Shaping an antibody interface on a bacterial phosphatase-domain protein

The target is a phosphotyrosine protein phosphatase I domain-containing protein from Acidobacteriota, possibly represented here by a single domain. Its site consists mostly of loops, with parts of neighbouring strands and helices, and mixes charged and nonpolar side chains.

The target sequence is: MTARILFVCTGNSVRSQMAEGLARALAAPGVEVASAGTHPAGVNPLALEAMRDRGIDISAQRSKRVEDLPGEFDYVITLCDDAAQNCPTLPARRARLHWSVVDPGSAAGDEHTRRQFFHQIRDDIERRLREWLGREGLLGNAR

The starting binder is an antibody Fv: VH: QVQLVQSGAEVKKPGASVKVSCKAFGYTFTNYDIHWVRQAPGQGLEWVGWISPYRGKTNYAQKFQGRVTMTRDTSISTAYMELSRLRSDDTAVYYCARLSPSYGALDIWGQGTMVTVSS VL: DIQMTQSPSSVSASVGDRVTIACRASESIYNYVNWYQQRPGKAPQLLIYAASHLASGVPSRFSGSGSGTDFTLTINSLQPEDFATYYCQQDKSPLLTFGGGTKLEIK

This is the structural model for those sequences.
């Protein structure tokens, strides 16, 4: 099954970047994945580190605006923090989903605490992706 | 398979216009921006501009602003570049290429269209 | 505009040689550099994206490196099909720019 999936957060710096990398690694062949933000702010180095620690290289991924993406998406998944920010409403051919995820890039605390929070958010996104891709029949087969 | 096929060679006089077509095959045309790049004989590559087929949004290099128009017809998966008020230094091969949103690079190129401007 | 300066403009080498081509940006462009191969009479083909990532189907003898302003393309153990012109290109700006090209010729 083929599909085109878009992940959106505000900055396209952390949450949607990690979601893009994770989804690309987990999804079946023929699934296209992209990410964007409403106010893109560059890819956060701690997101690169957290993904590298998971064995996934996202260094080729770019922070970009939603308006700059071409075409339509089958699924649009917003990762905005409902407590802090309004999620944008974007068109999707099959479904729109919203996963309320705190922006770890704005978290307080020392560097060790922030790194652990990035790992926590990465792992939460991965868990949601595995469940959702599995339900949609889009999860890749390691065999 | 996935490919971009361009219209044939053109010979034009100074002051005329040329419209080059670029037809997409094997992928969803509206999911990828189309860039135009030209190459004068024996020279390097020069970016002309891009069009987003989904919304029709365009962006042109300053050098071509006011002389180039990029359009598309999504019903036939075709992009167009029209260059007006041609000069002899517009003689070049004109390529269309699609931008990969995953990579940010021009991953598929058309075969090129030679445009010769001579009196 | 972001200028991309390629060197050398040409290089002569033999099959089996290792060749390195340089590209310098007029400002920091992070890793937003792509490399293309153009064989005589053909359209360019994507070789490397994001400074160091090989495009699909590109042989492992090609590698890219660099970040910021200085980038290199390396070809290990040249093959006859590698004699072509190579271009770098930045995509940090919406206004794409290319390097001047490096022609790789048989010695």
């Amino acid at each position: 099954m083929t599909a085109r999936i878009l992940f959106v957060c505000t900055g396209n710096s952390v949450r949607s970047q990690m979601a893009e990398g994770l989804a690309r690694a987990l999804a079946a062949p023929g699934v296209e994945v992209a990410s964007a933000g409403t106010h893109p702010a560059g890819v956060n180095p701690l997101a690169l580190e957290a993904m590298r620690d998971r064995g996934i290289d996202i260094s080729a991924q770019r922070s970009k605006r939603v308006e700059d993406l071409p075409g339509e998406f089958d699924y649009v998944i917003t990762l905005c923090d409902d407590a802090a920010q309004n999620c944008p409403t974007l068109p999707a051919r099959r479904a729109r989903l919203h996963w309320s995820v705190v922006d770890p890039g704005s978290a307080a605390g020392d560097e060790h605490t922030r790194r652990q929070f990035f790992h926590q958010i990465r792992d939460d996104i991965e868990r949601r992706l595995r469940e959702w891709l599995g339900r949609e029949g889009l999860l890749g087969n390691a065999r | 398979q996935v490919q971009l096929v361009q219209s044939g060679a053109e010979v034009k006089k100074p002051g005329a216009s040329v419209k080059v077509s670029c037809k997409a095959f094997g992928y969803t045309f509206t999911n990828y921006d189309i860039h135009w790049v030209r190459q004068a004989p024996g020279q390097g590559l020069e970016w002309v501009g891009w069009i987003s087929p989904y919304r029709g949004k365009t962006n042109y290099a300053q050098k071509f602003q006011g002389r180039v128009t990029m359009t598309r017809d999504t019903s036939i998966s075709t992009a167009y570049m029209e260059l007006s008020r041609l000069r002899s230094d517009d003689t070049a091969v004109y390529y269309c290429a699609r931008l990969s949103p995953s990579y940010g690079a021009l991953d598929i190129w058309g075969q090129g269209t030679m445009v010769t401007v001579s009196s | 505009d972001i200028q991309m300066t390629q060197s050398p403009s040409s290089v002569s080498a033999s099959v089996g040689d290792r060749v390195t081509i340089a590209c310098r940006a007029s400002e920091s462009i992070y890793n937003y550099v792509n490399w293309y191969q153009q064989r005589p009479g053909k359209a360019p083909q994507l070789l490397i994206y994001a400074a160091s990532h090989l495009a699909s189907g590109v042989p492992s003898r090609f590698s890219g490196s660099g970040s910021g302003t200085d980038f290199t393309l390396t070809i290990n153990s040249l093959q006859p099909e590698d004699f072509a012109t190579y271009y770098c290109q930045q995509d940090k700006s919406p206004l794409l720019t290319f390097g001047g090209g490096t022609k790789l010729e048989i010695k």

Binder residues are marked HC (heavy chain) or LC (light chain), unmarked residues belong to the target, and numbering is sequential along each chain. All structures and binding changes are computed, not measured.

At the start, HC T30 and G71 share a backbone hydrogen bond, HC N31 and HC Y32 hydrogen-bond to R4 and E32 respectively, and HC Y54 rests on G71 and E72. The light chain covers S59, A60 and R62, with a salt bridge from LC D91 to R62. Each round modifies the running best, initially this design.

Round 1 makes HC Y54V, and the predicted effect on binding is detrimental. The tyrosine in CDR-H2 lies against G71 and E72, whereas the variant cannot be placed reliably. A short, branched valine probably cannot cover this loop as a ring does.

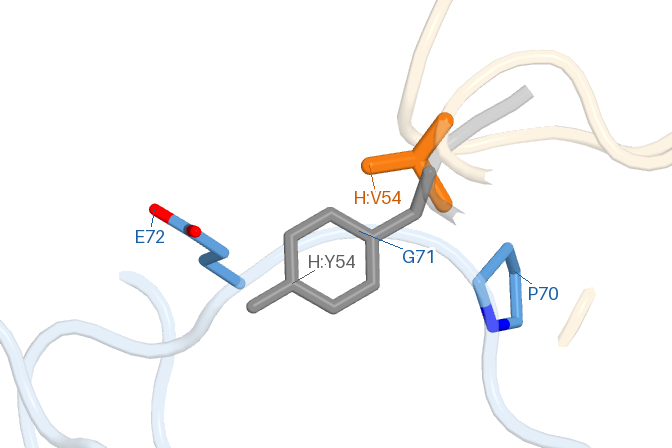
HC Y54V near P70, G71 and E72, with the old side chain gray, the new one orange and target residues blue. In every panel, a dashed line is a polar contact in that particular model; the discussion ignores those that don't recur across predictions.

Round 2 combines HC N31E and HC P101D, likely a setback. HC N31 packs and hydrogen-bonds with R4, while HC P101, in CDR-H3, grazes R4 and K64. Acids might seem suited to these basic neighbours, but no dependable pose emerges, and the two effects cannot be separated.

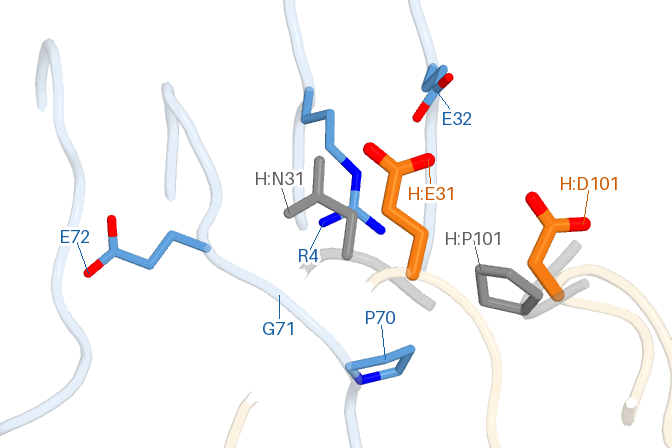
HC N31E and HC P101D with R4, E32 and P70 to E72.

Round 3 tries HC N31D alone, and the variant is predicted to bind less tightly than the running best. Its placement is uncertain. With both acids faring poorly, the contact with R4 may favor a neutral amide, perhaps because acidic E72 is nearby.

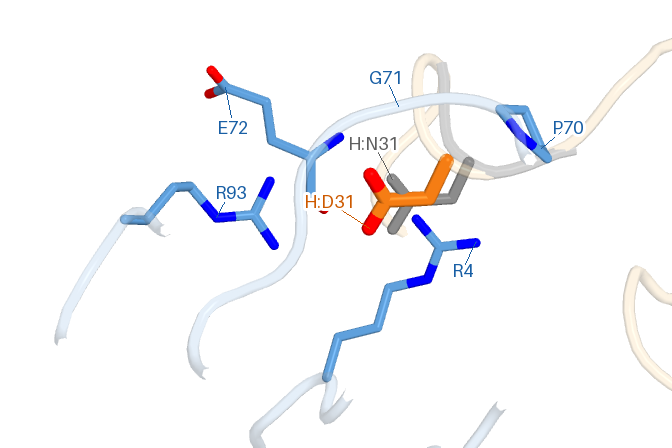
HC N31D with R4, E72 and R93.

In round 4, HC P101H and LC A50L together undermine the modelled interaction. The proline makes only slight contact, and the alanine sits against A60. Leucine could crowd that spot, but without a trustworthy pose or separate variants, neither substitution can be blamed.

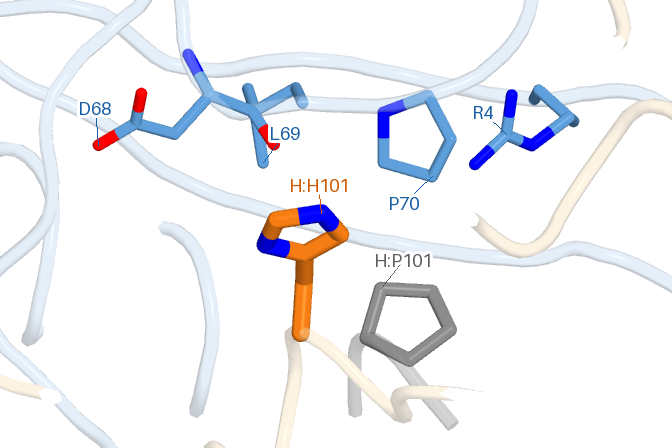
HC P101H with R4, D68, L69 and P70.

Round 5 introduces HC D33W, with an unfavorable computed effect. The aspartate in CDR-H1 only brushes P70, and the variant has no well-defined pose. There may be too little room for an indole.

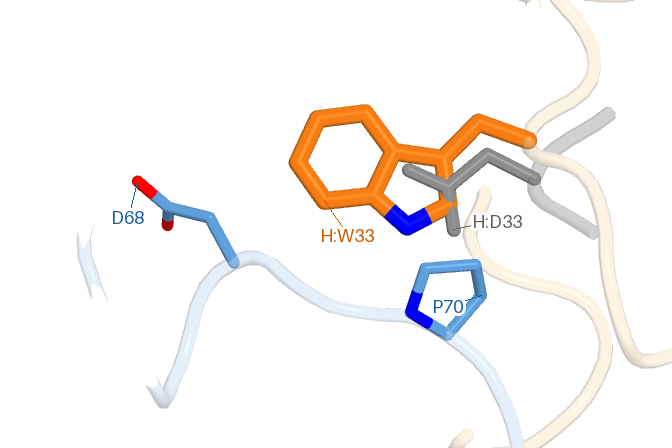
HC D33W beside D68 and P70.

In round 6, HC Y32M is likely a step backward. Methionine lacks the hydroxyl with which tyrosine can hydrogen-bond to E32. Losing that bond with nothing in return is a plausible cause, although the new geometry is unresolved.

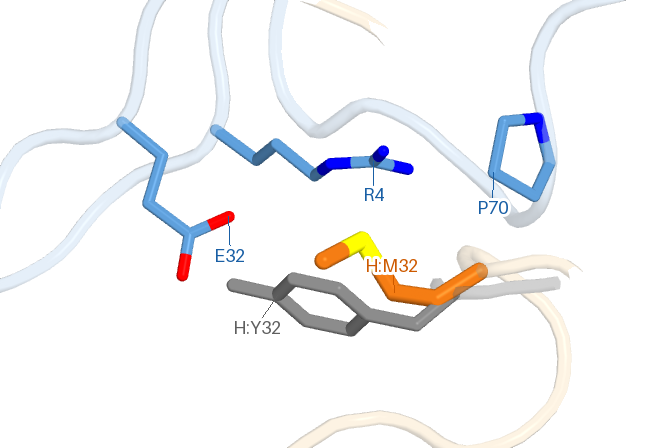
HC Y32M laid onto the earlier design's pose, with R4, E32 and P70.

Round 7 makes HC P101F, which is expected to bind more tightly than the running best. Where proline skims R4 and K64, phenylalanine settles against A34, P70 and F73. Covering this nonpolar patch apparently outweighs the loss of the hydrogen bonds from HC T30 to G71 and HC N31 to R4. The substitution is carried forward.

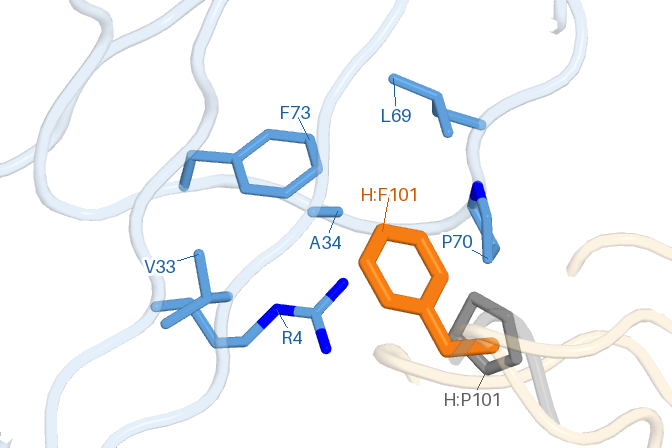
HC P101F with R4, A34, P70 and F73.

In round 8, HC Y32N weakens the predicted interaction. The hydrogen bond to E32 gives way to a glancing contact with P70, suggesting that asparagine, though polar, is too short to reach the glutamate.

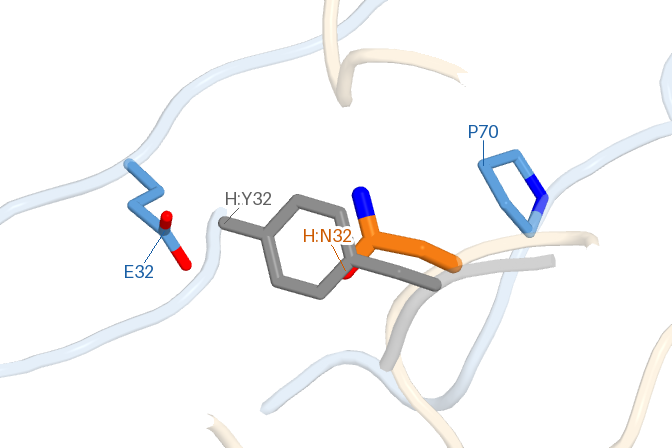
HC Y32N with E32 and P70.

Round 9 tests HC F101W, whose modelled effect on binding is detrimental. The packing against A34, P70 and F73 is replaced by no reliable arrangement, so the patch may fit a phenyl ring better than the larger indole.

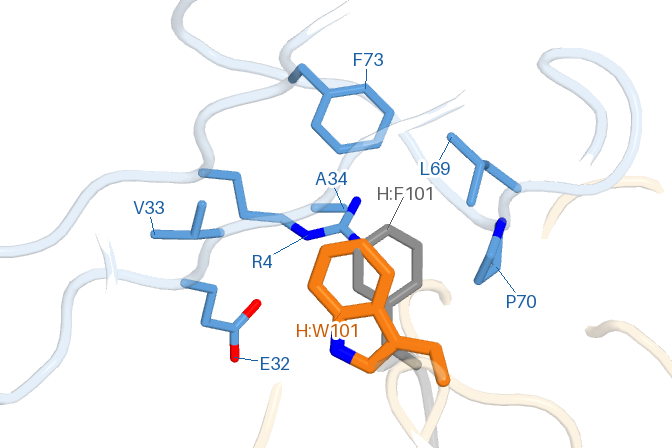
HC F101W with V33, A34, P70 and F73.

In round 10, HC Y103E is likely a setback. Tyrosine leans on A60, whereas glutamate makes a backbone hydrogen bond with R62. Elsewhere, LC Y30 gains contact with G42 and HC S102 loses its hydrogen bond to R24. The new contacts seem not to repay those given up.

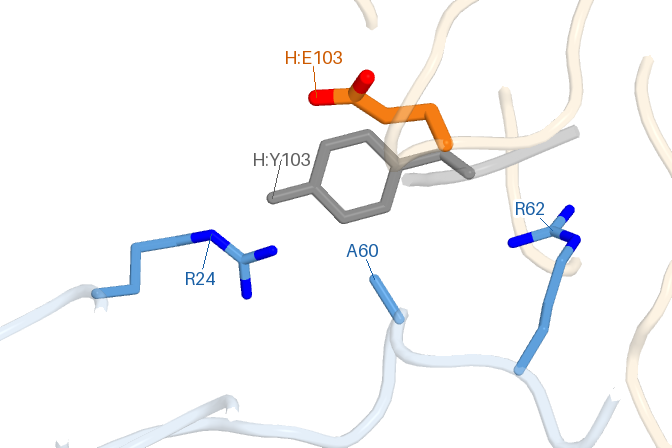
HC Y103E with R24, A60 and R62.

Round 11 pairs HC S102D with LC D91N, and the variant is predicted to hold the target less tightly than the running best. The serine hydrogen-bonds to R24, and LC D91 supplies the charge for the salt bridge to R62, which asparagine cannot. No convincing pose results, and either change could be responsible.

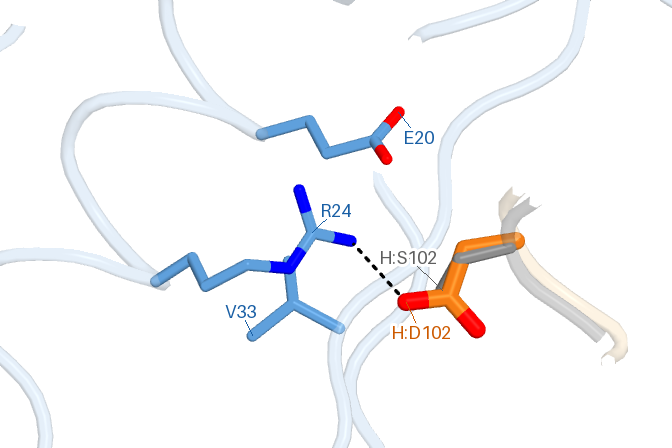
HC S102D with E20, R24 and V33.

In round 12, HC D33P severely undermines the computed interaction. The aspartate's marginal contact with P70 does not explain so large a loss, and the variant's position is uncertain. Since tryptophan also fares poorly, the aspartate may support a loop shape that proline particularly disturbs.

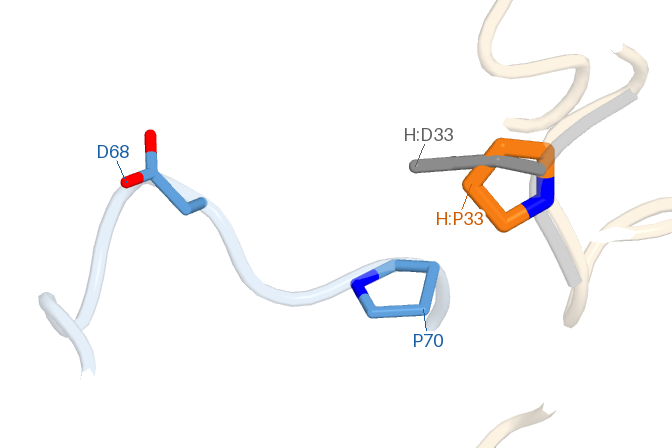
HC D33P beside D68 and P70.

Round 13 combines HC Y32H and HC S52N, and the predicted effect is favorable. Histidine gives up the bond to E32 and just grazes P70. Asparagine, replacing a serine that scarcely reaches P70, packs against that proline and hydrogen-bonds to the D68 backbone. HC T30 regains its bond with G71, HC Y54 meets P70, and HC R55 bonds to the E67 backbone. Closer engagement of this stretch may explain the gain, though neither substitution is tested alone. Both are kept.

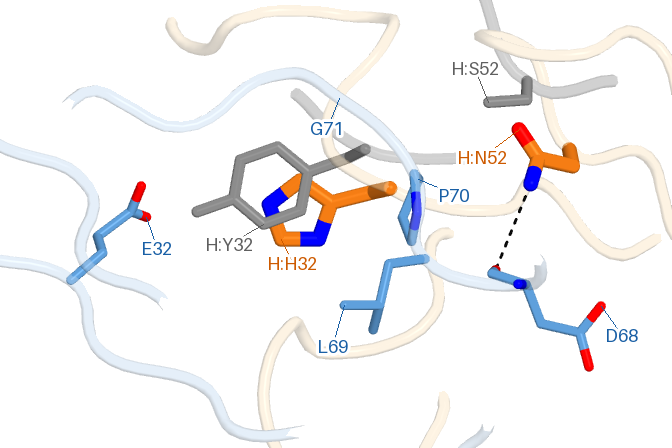
HC S52N and HC Y32H with E32 and D68 to G71.

In round 14, the reversion HC H32Y together with HC F101W is likely a major setback. Tyrosine recovers its bond to E32, but tryptophan contacts only A34 and P70, where phenylalanine now spans R4, E32, V33, A34 and F73. Backbone hydrogen bonds appear between HC N31 and R4 and between HC Y103 and R62, while HC S102 loses R24. A poorly fitting indole would agree with round 9, but the reversion may contribute.

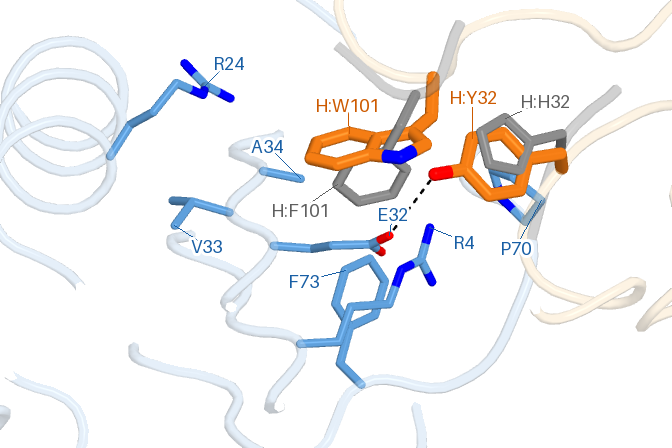
HC F101W and HC H32Y with R4, E32, A34, P70 and F73.

Round 15 makes LC Y32W, which is expected to bind less tightly than the running best. Both rings lie against R62, and LC D91 even gains a backbone hydrogen bond with that arginine. The contacts leave the decline unexplained.

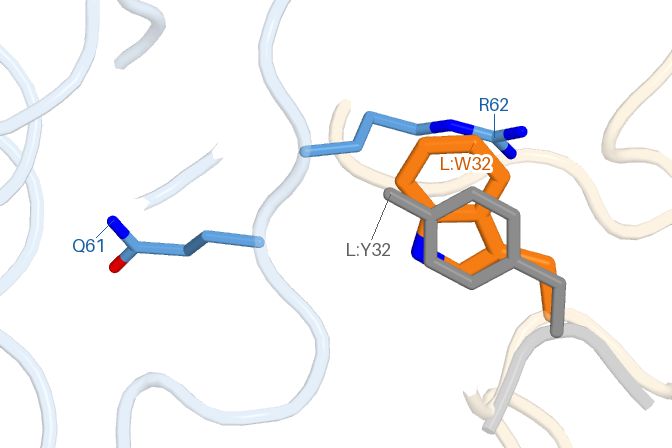
LC Y32W beside Q61 and R62.

In round 16, HC G104E reinforces the modelled interaction. Glycine hardly meets R62, whereas glutamate packs against it. LC N31 gains a hydrogen bond to R62, although HC S102 loses its bond to R24. An acid plausibly suits the vicinity of R62 and K64, even without a new salt bridge. The substitution is retained.

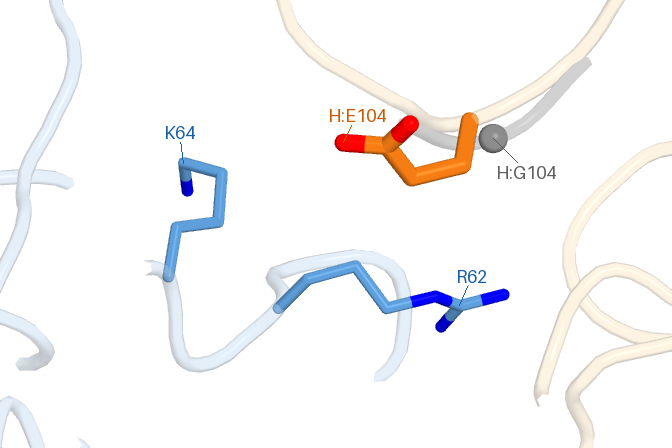
HC G104E with R62 and K64.

Round 17 introduces HC A105L, with a favorable predicted effect. Neither side chain touches the target consistently, but HC Y103 gains packing against R24, A60 and Q61. Meanwhile, HC R55 loses its packing with E67, and LC D91 its salt bridge to R62. Leucine may act indirectly by repositioning CDR-H3, and it is kept.

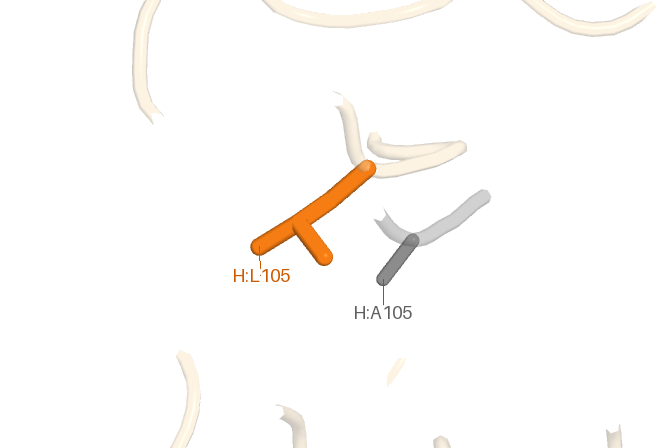
HC A105L, with no target residue close enough to be drawn.

The best design overall carries HC Y32H, HC S52N, HC P101F, HC G104E and HC A105L. Its interface is confidently modelled, and it is predicted to bind far better than the start.

Its sequence is: VH: QVQLVQSGAEVKKPGASVKVSCKAFGYTFTNHDIHWVRQAPGQGLEWVGWINPYRGKTNYAQKFQGRVTMTRDTSISTAYMELSRLRSDDTAVYYCARLSFSYELLDIWGQGTMVTVSS VL: DIQMTQSPSSVSASVGDRVTIACRASESIYNYVNWYQQRPGKAPQLLIYAASHLASGVPSRFSGSGSGTDFTLTINSLQPEDFATYYCQQDKSPLLTFGGGTKLEIK

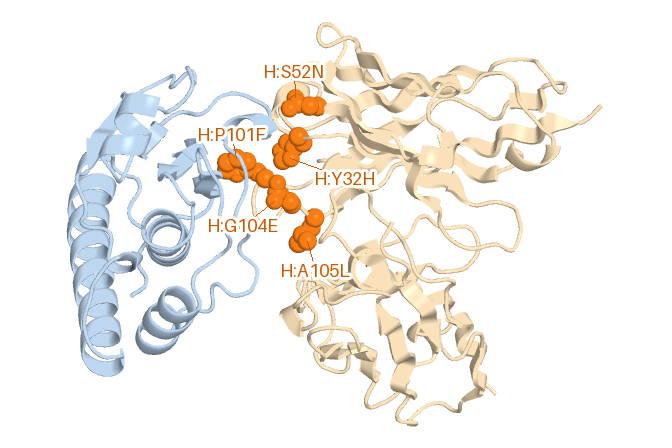
The final complex, with the target pale blue, the binder pale orange and side chains that differ from the start as orange spheres.

For this target, the predictions favor phenylalanine at HC 101, against R4, E32 to A34 and F73. Along D68 to E72, they favor asparagine at HC 52 on P70, accompanied by histidine at HC 32, and tyrosine at HC 54. The HC T30 backbone bond to G71 and an HC K57 salt bridge to D68 add support, while a neutral amide at HC 31 links R4 and the E72 backbone. Around A60 to K64, they favor tyrosine at HC 103 and glutamate at HC 104, which ends up against K64, with leucine at HC 105 outside direct contact. The unchanged light chain completes the interface, with LC N31 and LC Y32 on R62, LC Y49 and LC A50 on A60, and LC H53 bonded to D57.

The predictions discourage tryptophan at HC 33, HC 101 and LC 32, proline at HC 33, valine at HC 54, and giving up the E32 bond without compensation. They also discourage acids at HC 31 and HC 103, so a nearby arginine is not reason enough to add a negative charge.